An antibody Fv against a Rickettsia leucine-rich repeat protein

The surface covered by this antibody lay toward the C-terminal end of the target sequence, from a leucine-rich repeat family protein of Rickettsia amblyommatis. It comprised a helix face, a neighbouring loop and strand edge, and a partly helical tail. All structures here were computed, and every statement about binding came from a prediction, not a measurement.

Target sequence: MEILDLACNNLGVEGVQLLSNLLEHNETLTSINLAYNGIGIEGMDLLSKALRHNKVLSEINLNNNNIGYEGVSLLIKGLKANSTLDYIKLEYKLLWSSDTSMVSSK

Starting Fv: VH: EVQLVESGGGLIQPGGSLRLSCAASGLTLSNYAMHWVRQAPGKGLEWVSVLFWADVAFYADSVKGRFTISRNNSKNTLYLQMNSLRAEDTAIYYCARMYDPRFDSWGQGTLVTVSS VL: DIQMTQSPSSVSASVGDRVTITCRASQGIKSGLAWYQQKPGKAPQLLIYAASTLQSGVPPRFSGSGSGTDFTLTITSLQPEDFASYYCQQVYRIFRLTFGGGTKVEIK

In silico complex, binder last:
Amino acid sequence: MEILDLACNNLGVEGVQLLSNLLEHNETLTSINLAYNGIGIEGMDLLSKALRHNKVLSEINLNNNNIGYEGVSLLIKGLKANSTLDYIKLEYKLLWSSDTSMVSSK
Amino acid sequence: EVQLVESGGGLIQPGGSLRLSCAASGLTLSNYAMHWVRQAPGKGLEWVSVLFWADVAFYADSVKGRFTISRNNSKNTLYLQMNSLRAEDTAIYYCARMYDPRFDSWGQGTLVTVSS
Amino acid sequence: DIQMTQSPSSVSASVGDRVTITCRASQGIKSGLAWYQQKPGKAPQLLIYAASTLQSGVPPRFSGSGSGTDFTLTITSLQPEDFASYYCQQVYRIFRLTFGGGTKVEIK
Repeated sequence: MEILDLACNNLGVEGVQLLSNLLEHNETLTSINLAYNGIGIEGMDLLSKALRHNKVLSEINLNNNNIGYEGVSLLIKGLKANSTLDYIKLEYKLLWSSDTSMVSSK
Repeated sequence: EVQLVESGGGLIQPGGSLRLSCAASGLTLSNYAMHWVRQAPGKGLEWVSVLFWADVAFYADSVKGRFTISRNNSKNTLYLQMNSLRAEDTAIYYCARMYDPRFDSWGQGTLVTVSS
Repeated sequence: DIQMTQSPSSVSASVGDRVTITCRASQGIKSGLAWYQQKPGKAPQLLIYAASTLQSGVPPRFSGSGSGTDFTLTITSLQPEDFASYYCQQVYRIFRLTFGGGTKVEIK
């Protein structure tokens, strides 16, 4: 399976824990959609740790997961060792700026 | 008005070190992904490094282990510490802000010449 | 890294000419491409982002097209102020950005 769409599944922290275990050993998924899953900061911490091990996933959608400034910080830190993730979808372009007043270009 | 002003360039021998500065006005550097991009004389643009607002840095392979990007928030200034300089590091060095993956603000550049 | 191959390396054209510059990515980058103009002795300036969106203040004679691997910058009526070098840049692989080799546009 190369693409997994789990958008709007109310995964929460427990669901993200299970997904993170899958992603640590992932040999097939290249794209995952996790939009609208209530991941939060705690879920993002788990996911960012799993992404350190990922060698296959190249695209991820994290829109609308209440991850905010702190969650994006955890994501970026998790990607320091990751050389395969190319495309990241986030609301308000938070990857590039912590200044949400710049959202007019979304 | 956003202004980025680089300084600290000069002539240095191979193996030497320099620290470049990029002073910013009209933006708070700690809120943005900030980059260094260089251009060898008569050549094209080459990406060097990024420092994300989250204080995480990434480097081009050609400079990894030799260059360090950093920021002083109270001075609103970005730095590039360049160690173990080589002739191929000779370039104009620009600092630039990335937003919505595009470089929308650039400094004027500062020249680094690495020559015996 | 994603290699960006830009052609031609230079072009000599007259005022009023249509100029086309191409950029090819070594892998698919969707619409993650920007174009920059650099006049002699100056820093680059953004022309186009997201492959086809004009930056504010850029004259409408500039346009960008393409997706995936093949991209084009077009100047529909070359003006004297368009004498410059032009660079494409992939912004799809966001931790390892790369530029094309550049195209120098010279006015006859």

Binder residues carry HC or LC, for heavy or light chain, and unprefixed residues belong to the target. Numbering runs sequentially along each chain, without an antibody scheme. Initially, the HC loops covered the helix from Tyr69 to Lys80 and the tail around Trp96, while the LC reached Glu59 and the strand near Tyr87. Each variant was made from the best design so far, called the template.

The first variant combined HC W53L and HC A54N in CDR-H2. HC Trp53 had rested against Tyr69, Val72, Ser73, Ile76, Ser97 and Ser98 and hydrogen-bonded to the backbone of Leu94 and Leu95, while HC Ala54 touched Ser73. Carrying both mutations, the Fv was predicted to be a weaker binder than the template. The leucine kept only Tyr69, Ser97 and Ser98. The asparagine added hydrogen bonds to Tyr69 and Ser73, apparently too little to replace an indole bridging helix and tail.

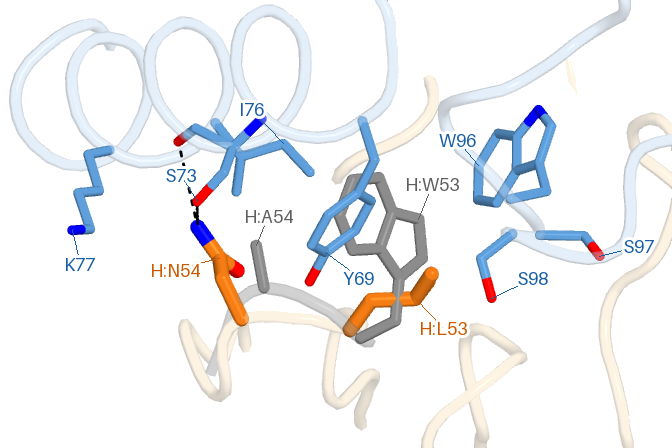
HC W53L and HC A54N near Tyr69, Ser73 and Ser97, with old side chains gray, new ones orange and target residues blue. These views use one predicted model apiece and draw its polar contacts as dashes; some don't hold up in repeat predictions, and the text doesn't count them.

HC Y32K replaced a CDR-H1 tyrosine that lay against Ser97 and Met102 and hydrogen-bonded to Asp99. The substitution greatly reduced predicted affinity. No reliable pose emerged, so contacts could not explain the loss, but a positive charge offered near Asp99 was evidently no substitute for the tyrosine.

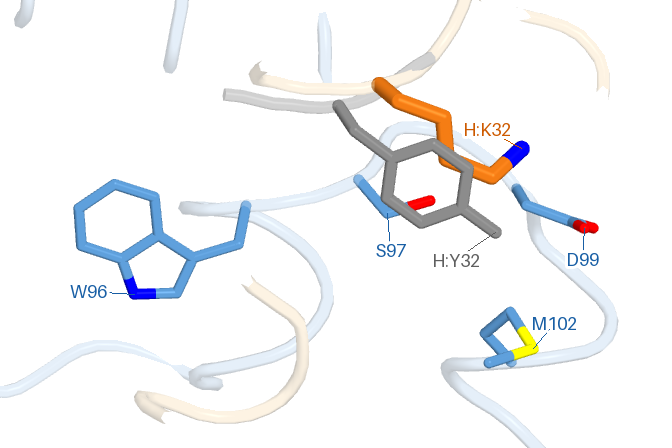
HC Y32K with Trp96, Ser97, Asp99 and Met102.

Next came HC A54P, LC S31D and LC F95R. HC Ala54 had touched Ser73, LC Ser31 had no lasting contact, and LC Phe95 in CDR-L3 leaned on Leu79 and Ile88. With these introduced, the computed verdict was improvement, and the variant became the template. LC Arg95 hydrogen-bonded to the backbone of Leu79, Asn82 and Leu85, touched Ser83 and formed a salt bridge with Asp86. HC Pro54 added Ile76, LC Asp31 stayed unengaged, and LC Ile94 gained a backbone bond with Asp86. Arginine suits the free carbonyls at a helix end, a plausible source of the gain, although no mutation was isolated.

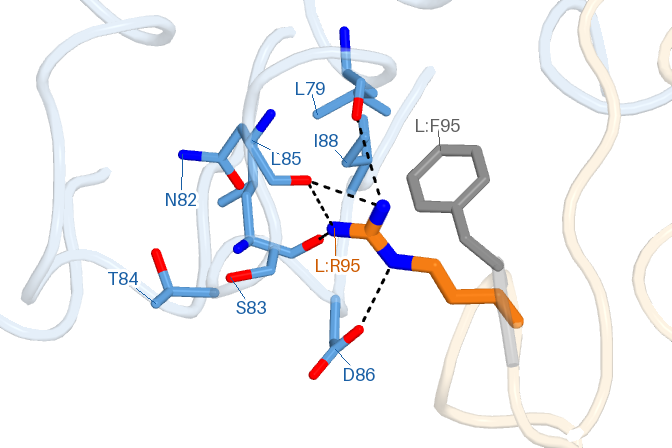
LC F95R with Leu79, Asn82, Leu85 and Asp86.

LC G32E put a side chain on a CDR-L1 position that had no stable contact. Given this mutation, modelled binding rose, and it was carried forward. The glutamate lay against Tyr87 and hydrogen-bonded to it. Reaching this ring probably outweighed the loss of a salt bridge between HC Asp100 and Lys93.

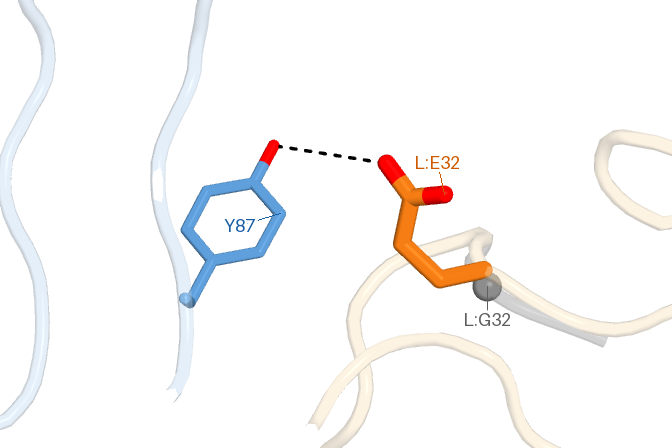
LC G32E beside Tyr87.

HC F52Y added a hydroxyl to a CDR-H2 ring that sat against Ile76 and Trp96. What it did to predicted binding was weaken it. The tyrosine kept Ile76 but lost Trp96, suggesting that this nonpolar site accommodated a polar group poorly.

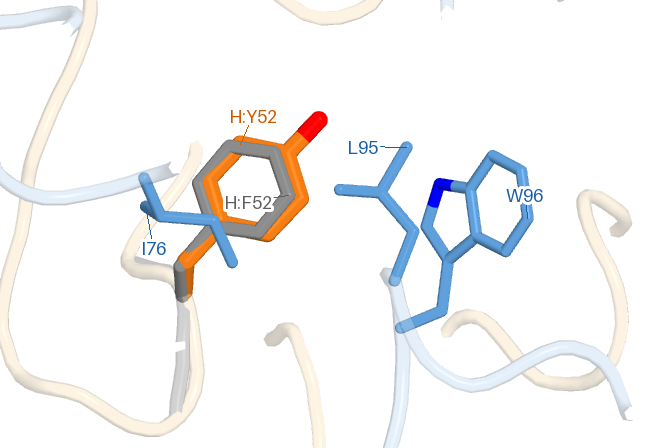
HC F52Y with Ile76, Leu95 and Trp96.

Another variant joined HC N31Y, HC F58R and HC D100N. HC Asn31 had shared a backbone bond with Ser98, HC Phe58 touched Leu79, and HC Asp100 in CDR-H3 touched Lys93. This variant was expected to bind much more weakly than the template. HC Tyr31 reached Asp99, HC Asn100 kept Lys93, and HC Arg58 bonded to the backbone of Leu79, Lys80 and Asn82. Meanwhile LC Arg95 lost its bond to Leu79. The arginines may have competed for the same helix end, though the other mutations could share the blame.

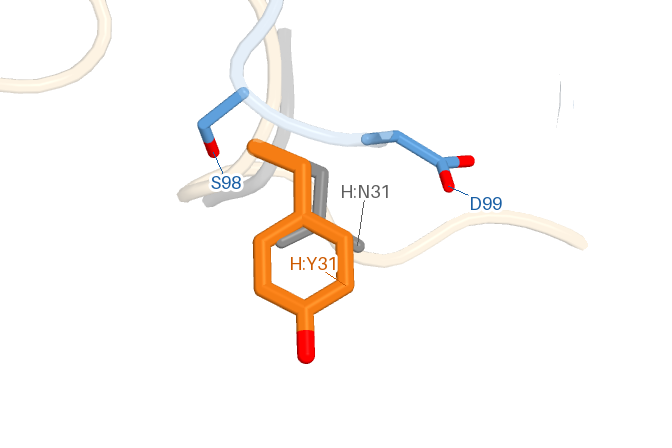
HC N31Y beside Ser98 and Asp99.

HC D55G and HC S105P altered positions in CDR-H2 and CDR-H3 that had no persistent contact with the target. Carrying the pair, the Fv was predicted to be a stronger binder, and it became the template. Neither new residue engaged the target, but HC Phe52 gained Leu95, and HC Asn31 gained Asp99 and a backbone bond to Ser97. LC Glu32 stayed against Tyr87 without its hydrogen bond. Glycine and proline change backbone preferences, so one or both may have reseated the loops.

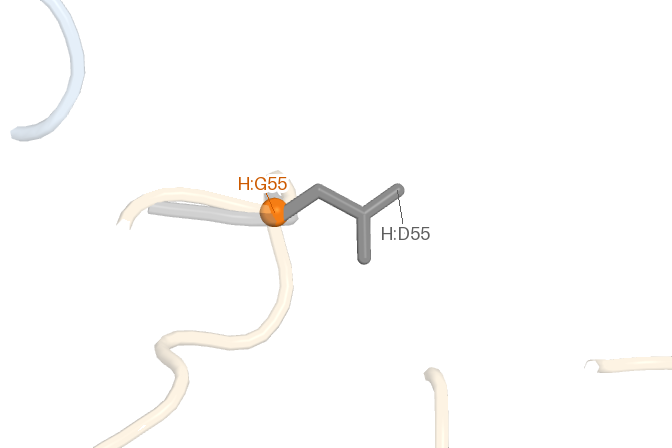
HC D55G, with no target residue near enough to draw.

HC Y32L, HC F52I and HC D100L were tried together. HC Tyr32 had contacted Ser97 and Asp99, HC Phe52 met Ile76, Leu95 and Trp96, and HC Asp100 touched Lys93. The substitutions sharply reduced computed affinity. HC Leu32 only grazed Ser98, HC Ile52 kept just Ile76, and HC Leu100 moved to the target's Tyr92 and Trp96. HC Trp53 also lost Ile76 and its bonds to the target backbone. The aliphatic side chains probably could not fill the space left by the rings.

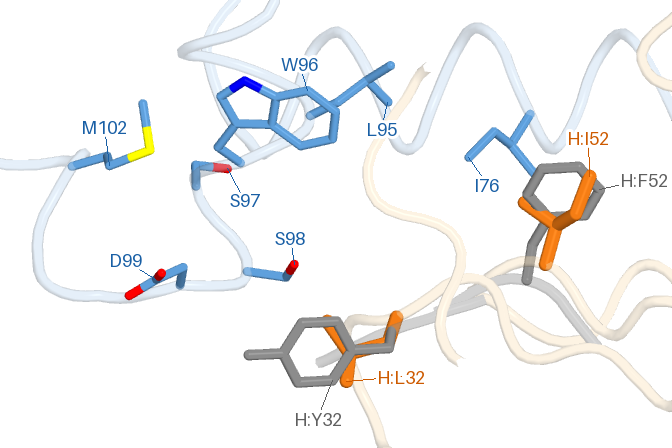
HC Y32L and HC F52I with Ile76, Trp96, Ser98 and Asp99.

HC F52Y was then paired with HC D100Y, changing the ring against Ile76, Leu95 and Trp96 and the aspartate against Lys93. With both introduced, the predicted verdict was impairment. HC Tyr52 retained its neighbours this time, while HC Tyr100 touched Lys93 and Trp96, and HC Pro101 lost Trp96. The contacts gave no clear explanation, although a cost for burying the hydroxyl would fit both this variant and HC F52Y alone.

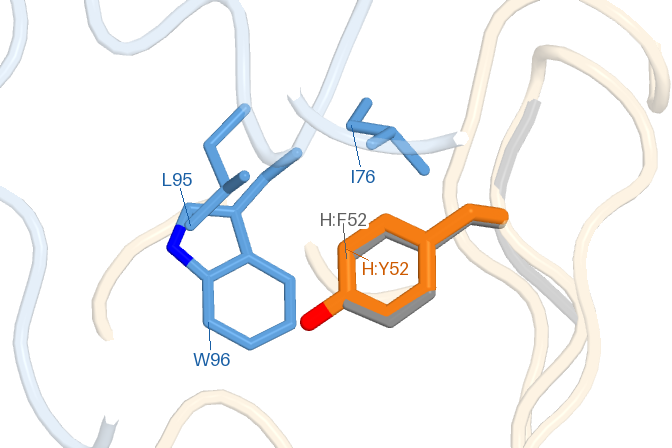
HC F52Y among Ile76, Leu95 and Trp96.

HC Y32M and HC W53Q replaced the tyrosine bonded to Asp99 and the tryptophan spanning helix and tail. Given these mutations, modelled binding dropped. HC Met32 merely brushed Trp96 and Ser97, and HC Gln53 kept only a bond to the Leu95 backbone. Glutamine can donate a hydrogen bond as indole does but lacks its broad face, so lost packing at either position was the likely cost.

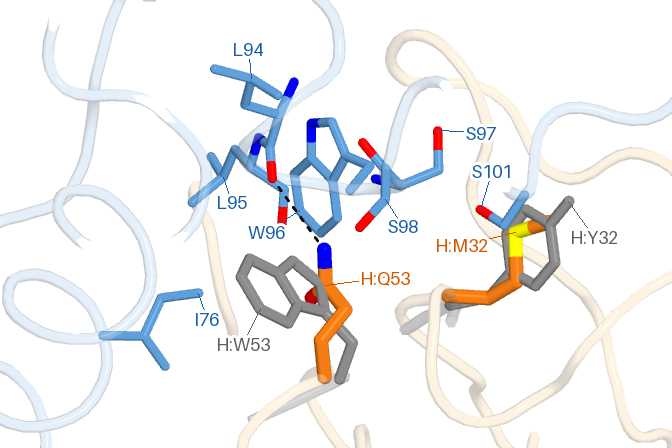
HC W53Q and HC Y32M with Ile76, Leu95, Trp96 and Ser97.

HC P101Y came with LC R95L. HC Pro101 had rested on Lys93 and Trp96, and LC Arg95 held the backbone of Leu79, Asn82 and Leu85. What the pair did to predicted binding was weaken it severely. HC Tyr101 bonded to the Ile88 backbone and touched Leu95 and Trp96, whereas LC Leu95 touched only Leu79. A leucine side chain cannot donate hydrogen bonds to carbonyls, which probably mattered, though losing the proline may also have hurt.

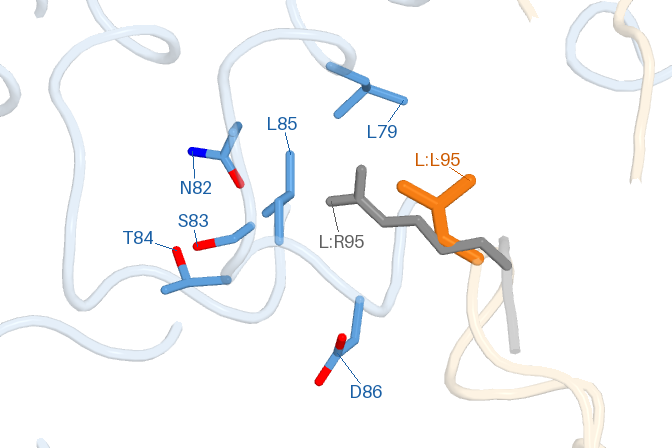
LC R95L with Leu79, Asn82, Ser83 and Leu85.

LC R95E, on its own, reversed the charge of that arginine at the helix end. The variant was expected to bind far more weakly than the template. The glutamate made only glancing contact with Leu85 and Asp86, and the backbone bonds vanished. This supported the inference that a site lined with carbonyls and Asp86 preferred a positive donor to a negative acceptor.

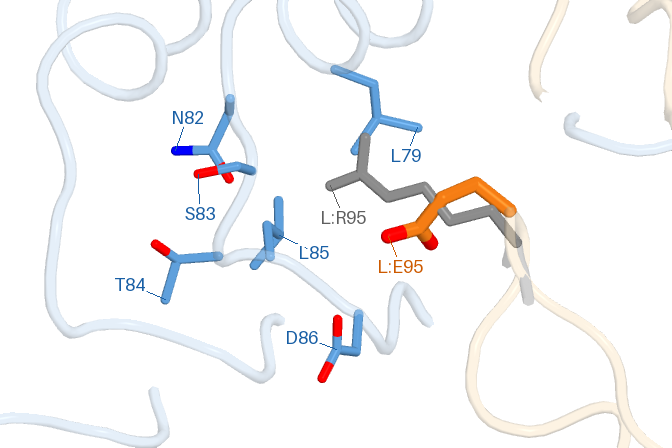
LC R95E with Leu79, Asn82, Leu85 and Asp86.

HC Y32K, HC F52Y and LC Y92D changed rings on both chains. HC Tyr32 had contacted Ser97 and Asp99, HC Phe52 met Ile76, Leu95 and Trp96, and LC Tyr92 bonded to Glu59 and lay against Tyr87. Carrying all three, the Fv was predicted to be a much weaker binder. HC Lys32 scarcely reached Trp96 and Ser97, HC Tyr52 kept only Ile76, and LC Asp92 kept only Tyr87. Each HC mutation had already been unfavourable alone, so any repulsion between the new aspartate and Glu59 remained conjecture.

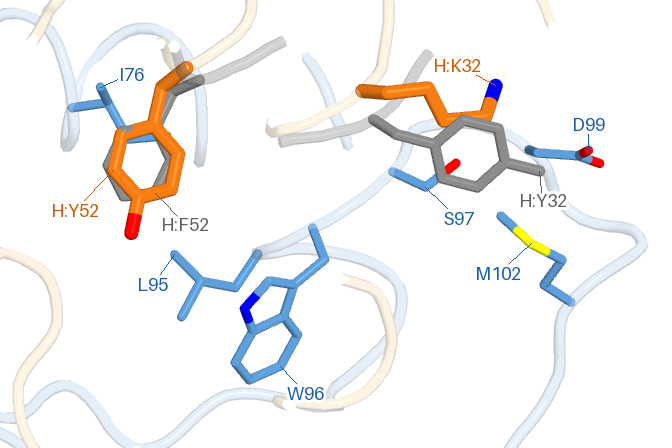
HC Y32K and HC F52Y with Ile76, Trp96, Ser97 and Asp99.

HC G26D changed a CDR-H1 glycine with no regular partner on the target. The substitution was roughly neutral for predicted affinity, and the template was retained. The aspartate found no partner either, presumably because it faced solvent.

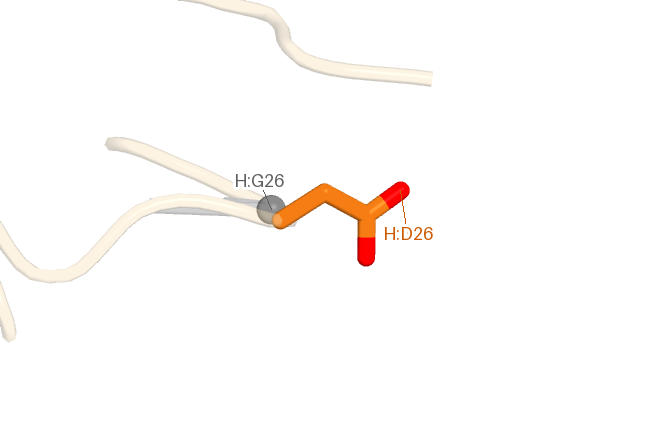
HC G26D, with no target residue within drawing range.

HC Y32R, HC F52L and HC P54L followed. The tyrosine had contacted Ser97 and Asp99, the phenylalanine Ile76, Leu95 and Trp96, and the proline Ser73 and Ile76. With these introduced, the computed verdict was severe impairment. HC Arg32 bonded to Ser97 and formed a salt bridge with Asp99, HC Leu52 kept only Trp96, and HC Leu54 preserved the proline's contacts. The new charge pair apparently could not repay the lost aromatic packing, although the individual costs were unresolved.

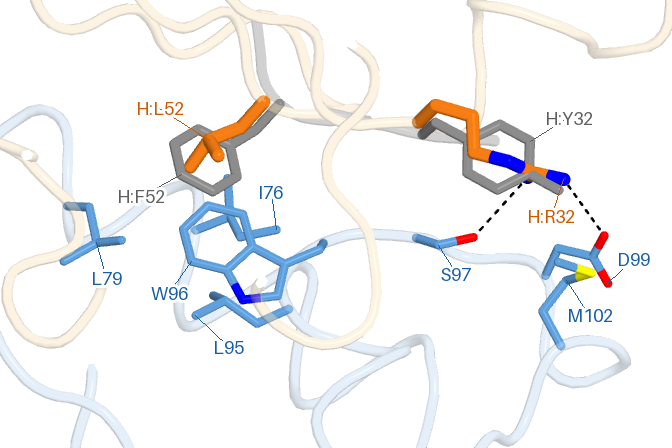
HC Y32R and HC F52L with Ile76, Trp96, Ser97 and Asp99.

HC V56M was combined with LC E32I and LC I94N. HC Val56 had touched Ile76, Lys77 and Lys80, LC Glu32 touched Tyr87, and LC Ile94 sat among Leu79, Asp86, Ile88 and Leu95. Given these mutations, modelled binding dropped steeply. The pose was too uncertain for contacts to be read. A polar asparagine in a largely hydrophobic site was one possible cause.

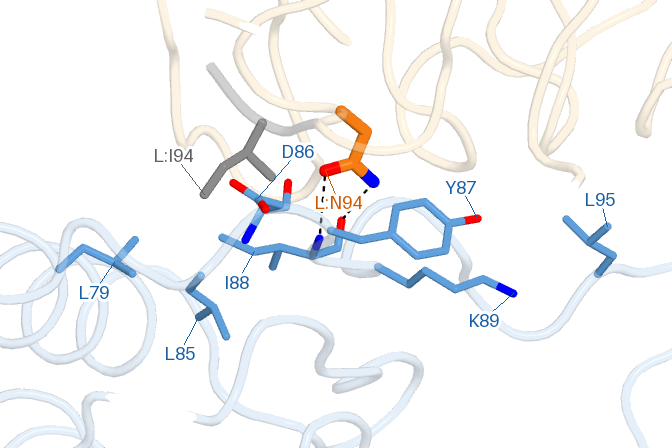
LC I94N with Leu79, Asp86, Ile88 and Leu95.

LC Y49P replaced a framework tyrosine that just skimmed Lys106. What it did to predicted binding was leave it about as it was, and it was not adopted. The proline made no lasting contact, suggesting that the touch on Lys106 had contributed little.

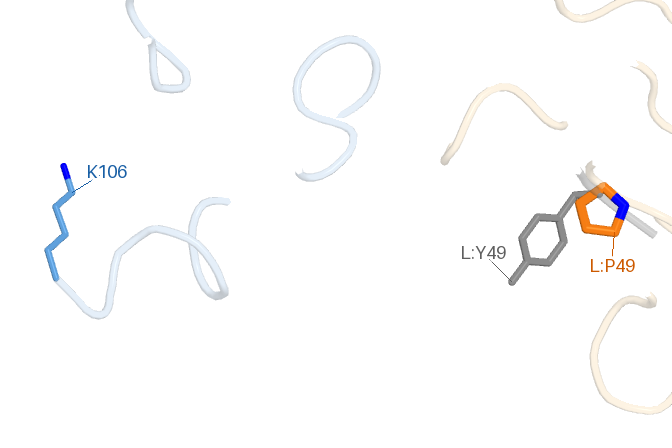
LC Y49P beside Lys106.

The best design therefore carried HC A54P, HC D55G, HC S105P, LC S31D, LC G32E and LC F95R. It had a confidently modelled interface and was predicted to bind far better than the starting Fv.

Final Fv: VH: EVQLVESGGGLIQPGGSLRLSCAASGLTLSNYAMHWVRQAPGKGLEWVSVLFWPGVAFYADSVKGRFTISRNNSKNTLYLQMNSLRAEDTAIYYCARMYDPRFDPWGQGTLVTVSS VL: DIQMTQSPSSVSASVGDRVTITCRASQGIKDELAWYQQKPGKAPQLLIYAASTLQSGVPPRFSGSGSGTDFTLTITSLQPEDFASYYCQQVYRIRRLTFGGGTKVEIK

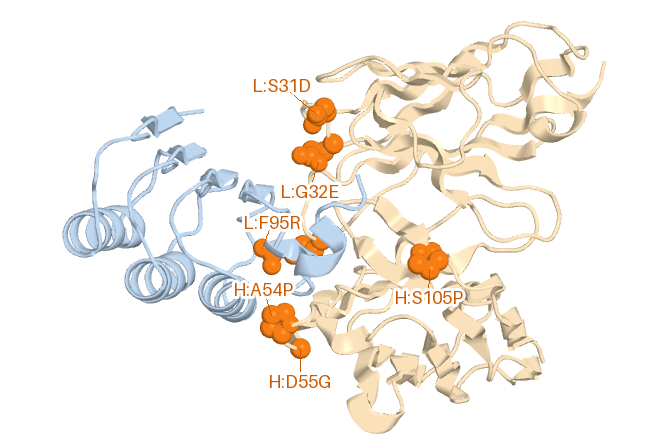
The final complex, with the target pale blue, the binder pale orange and side chains that differ from the start as orange spheres.

Overall, the predictions favoured an aromatic HC surface, with HC Trp53 bridging helix and tail, HC Phe52 against Ile76, Leu95 and Trp96, and HC Tyr32 against Ser97 and Asp99. On the other chain they favoured a positive hydrogen-bond donor, LC Arg95, at the carbonyls of Leu79, Asn82 and Leu85, and a side chain reaching Tyr87, as LC Glu32 did. The evidence for HC Trp53, for nonpolar HC Phe58 and LC Ile94, and for LC Tyr92 beside Glu59 came only from combined mutations. The same caution applied to the loop residues HC Pro54, HC Gly55 and HC Pro105.

The predictions disfavoured a hydroxyl on HC Phe52, an acid in place of LC Arg95, and every variant that exchanged the central HC rings for aliphatic, polar or charged side chains, even when new hydrogen bonds or salt bridges appeared. The peripheral mutations at HC Gly26 and LC Tyr49 made little difference. What the predictions rewarded was broad ring packing around Ile76 and Trp96, together with hydrogen-bond donation to the backbone at the helix end.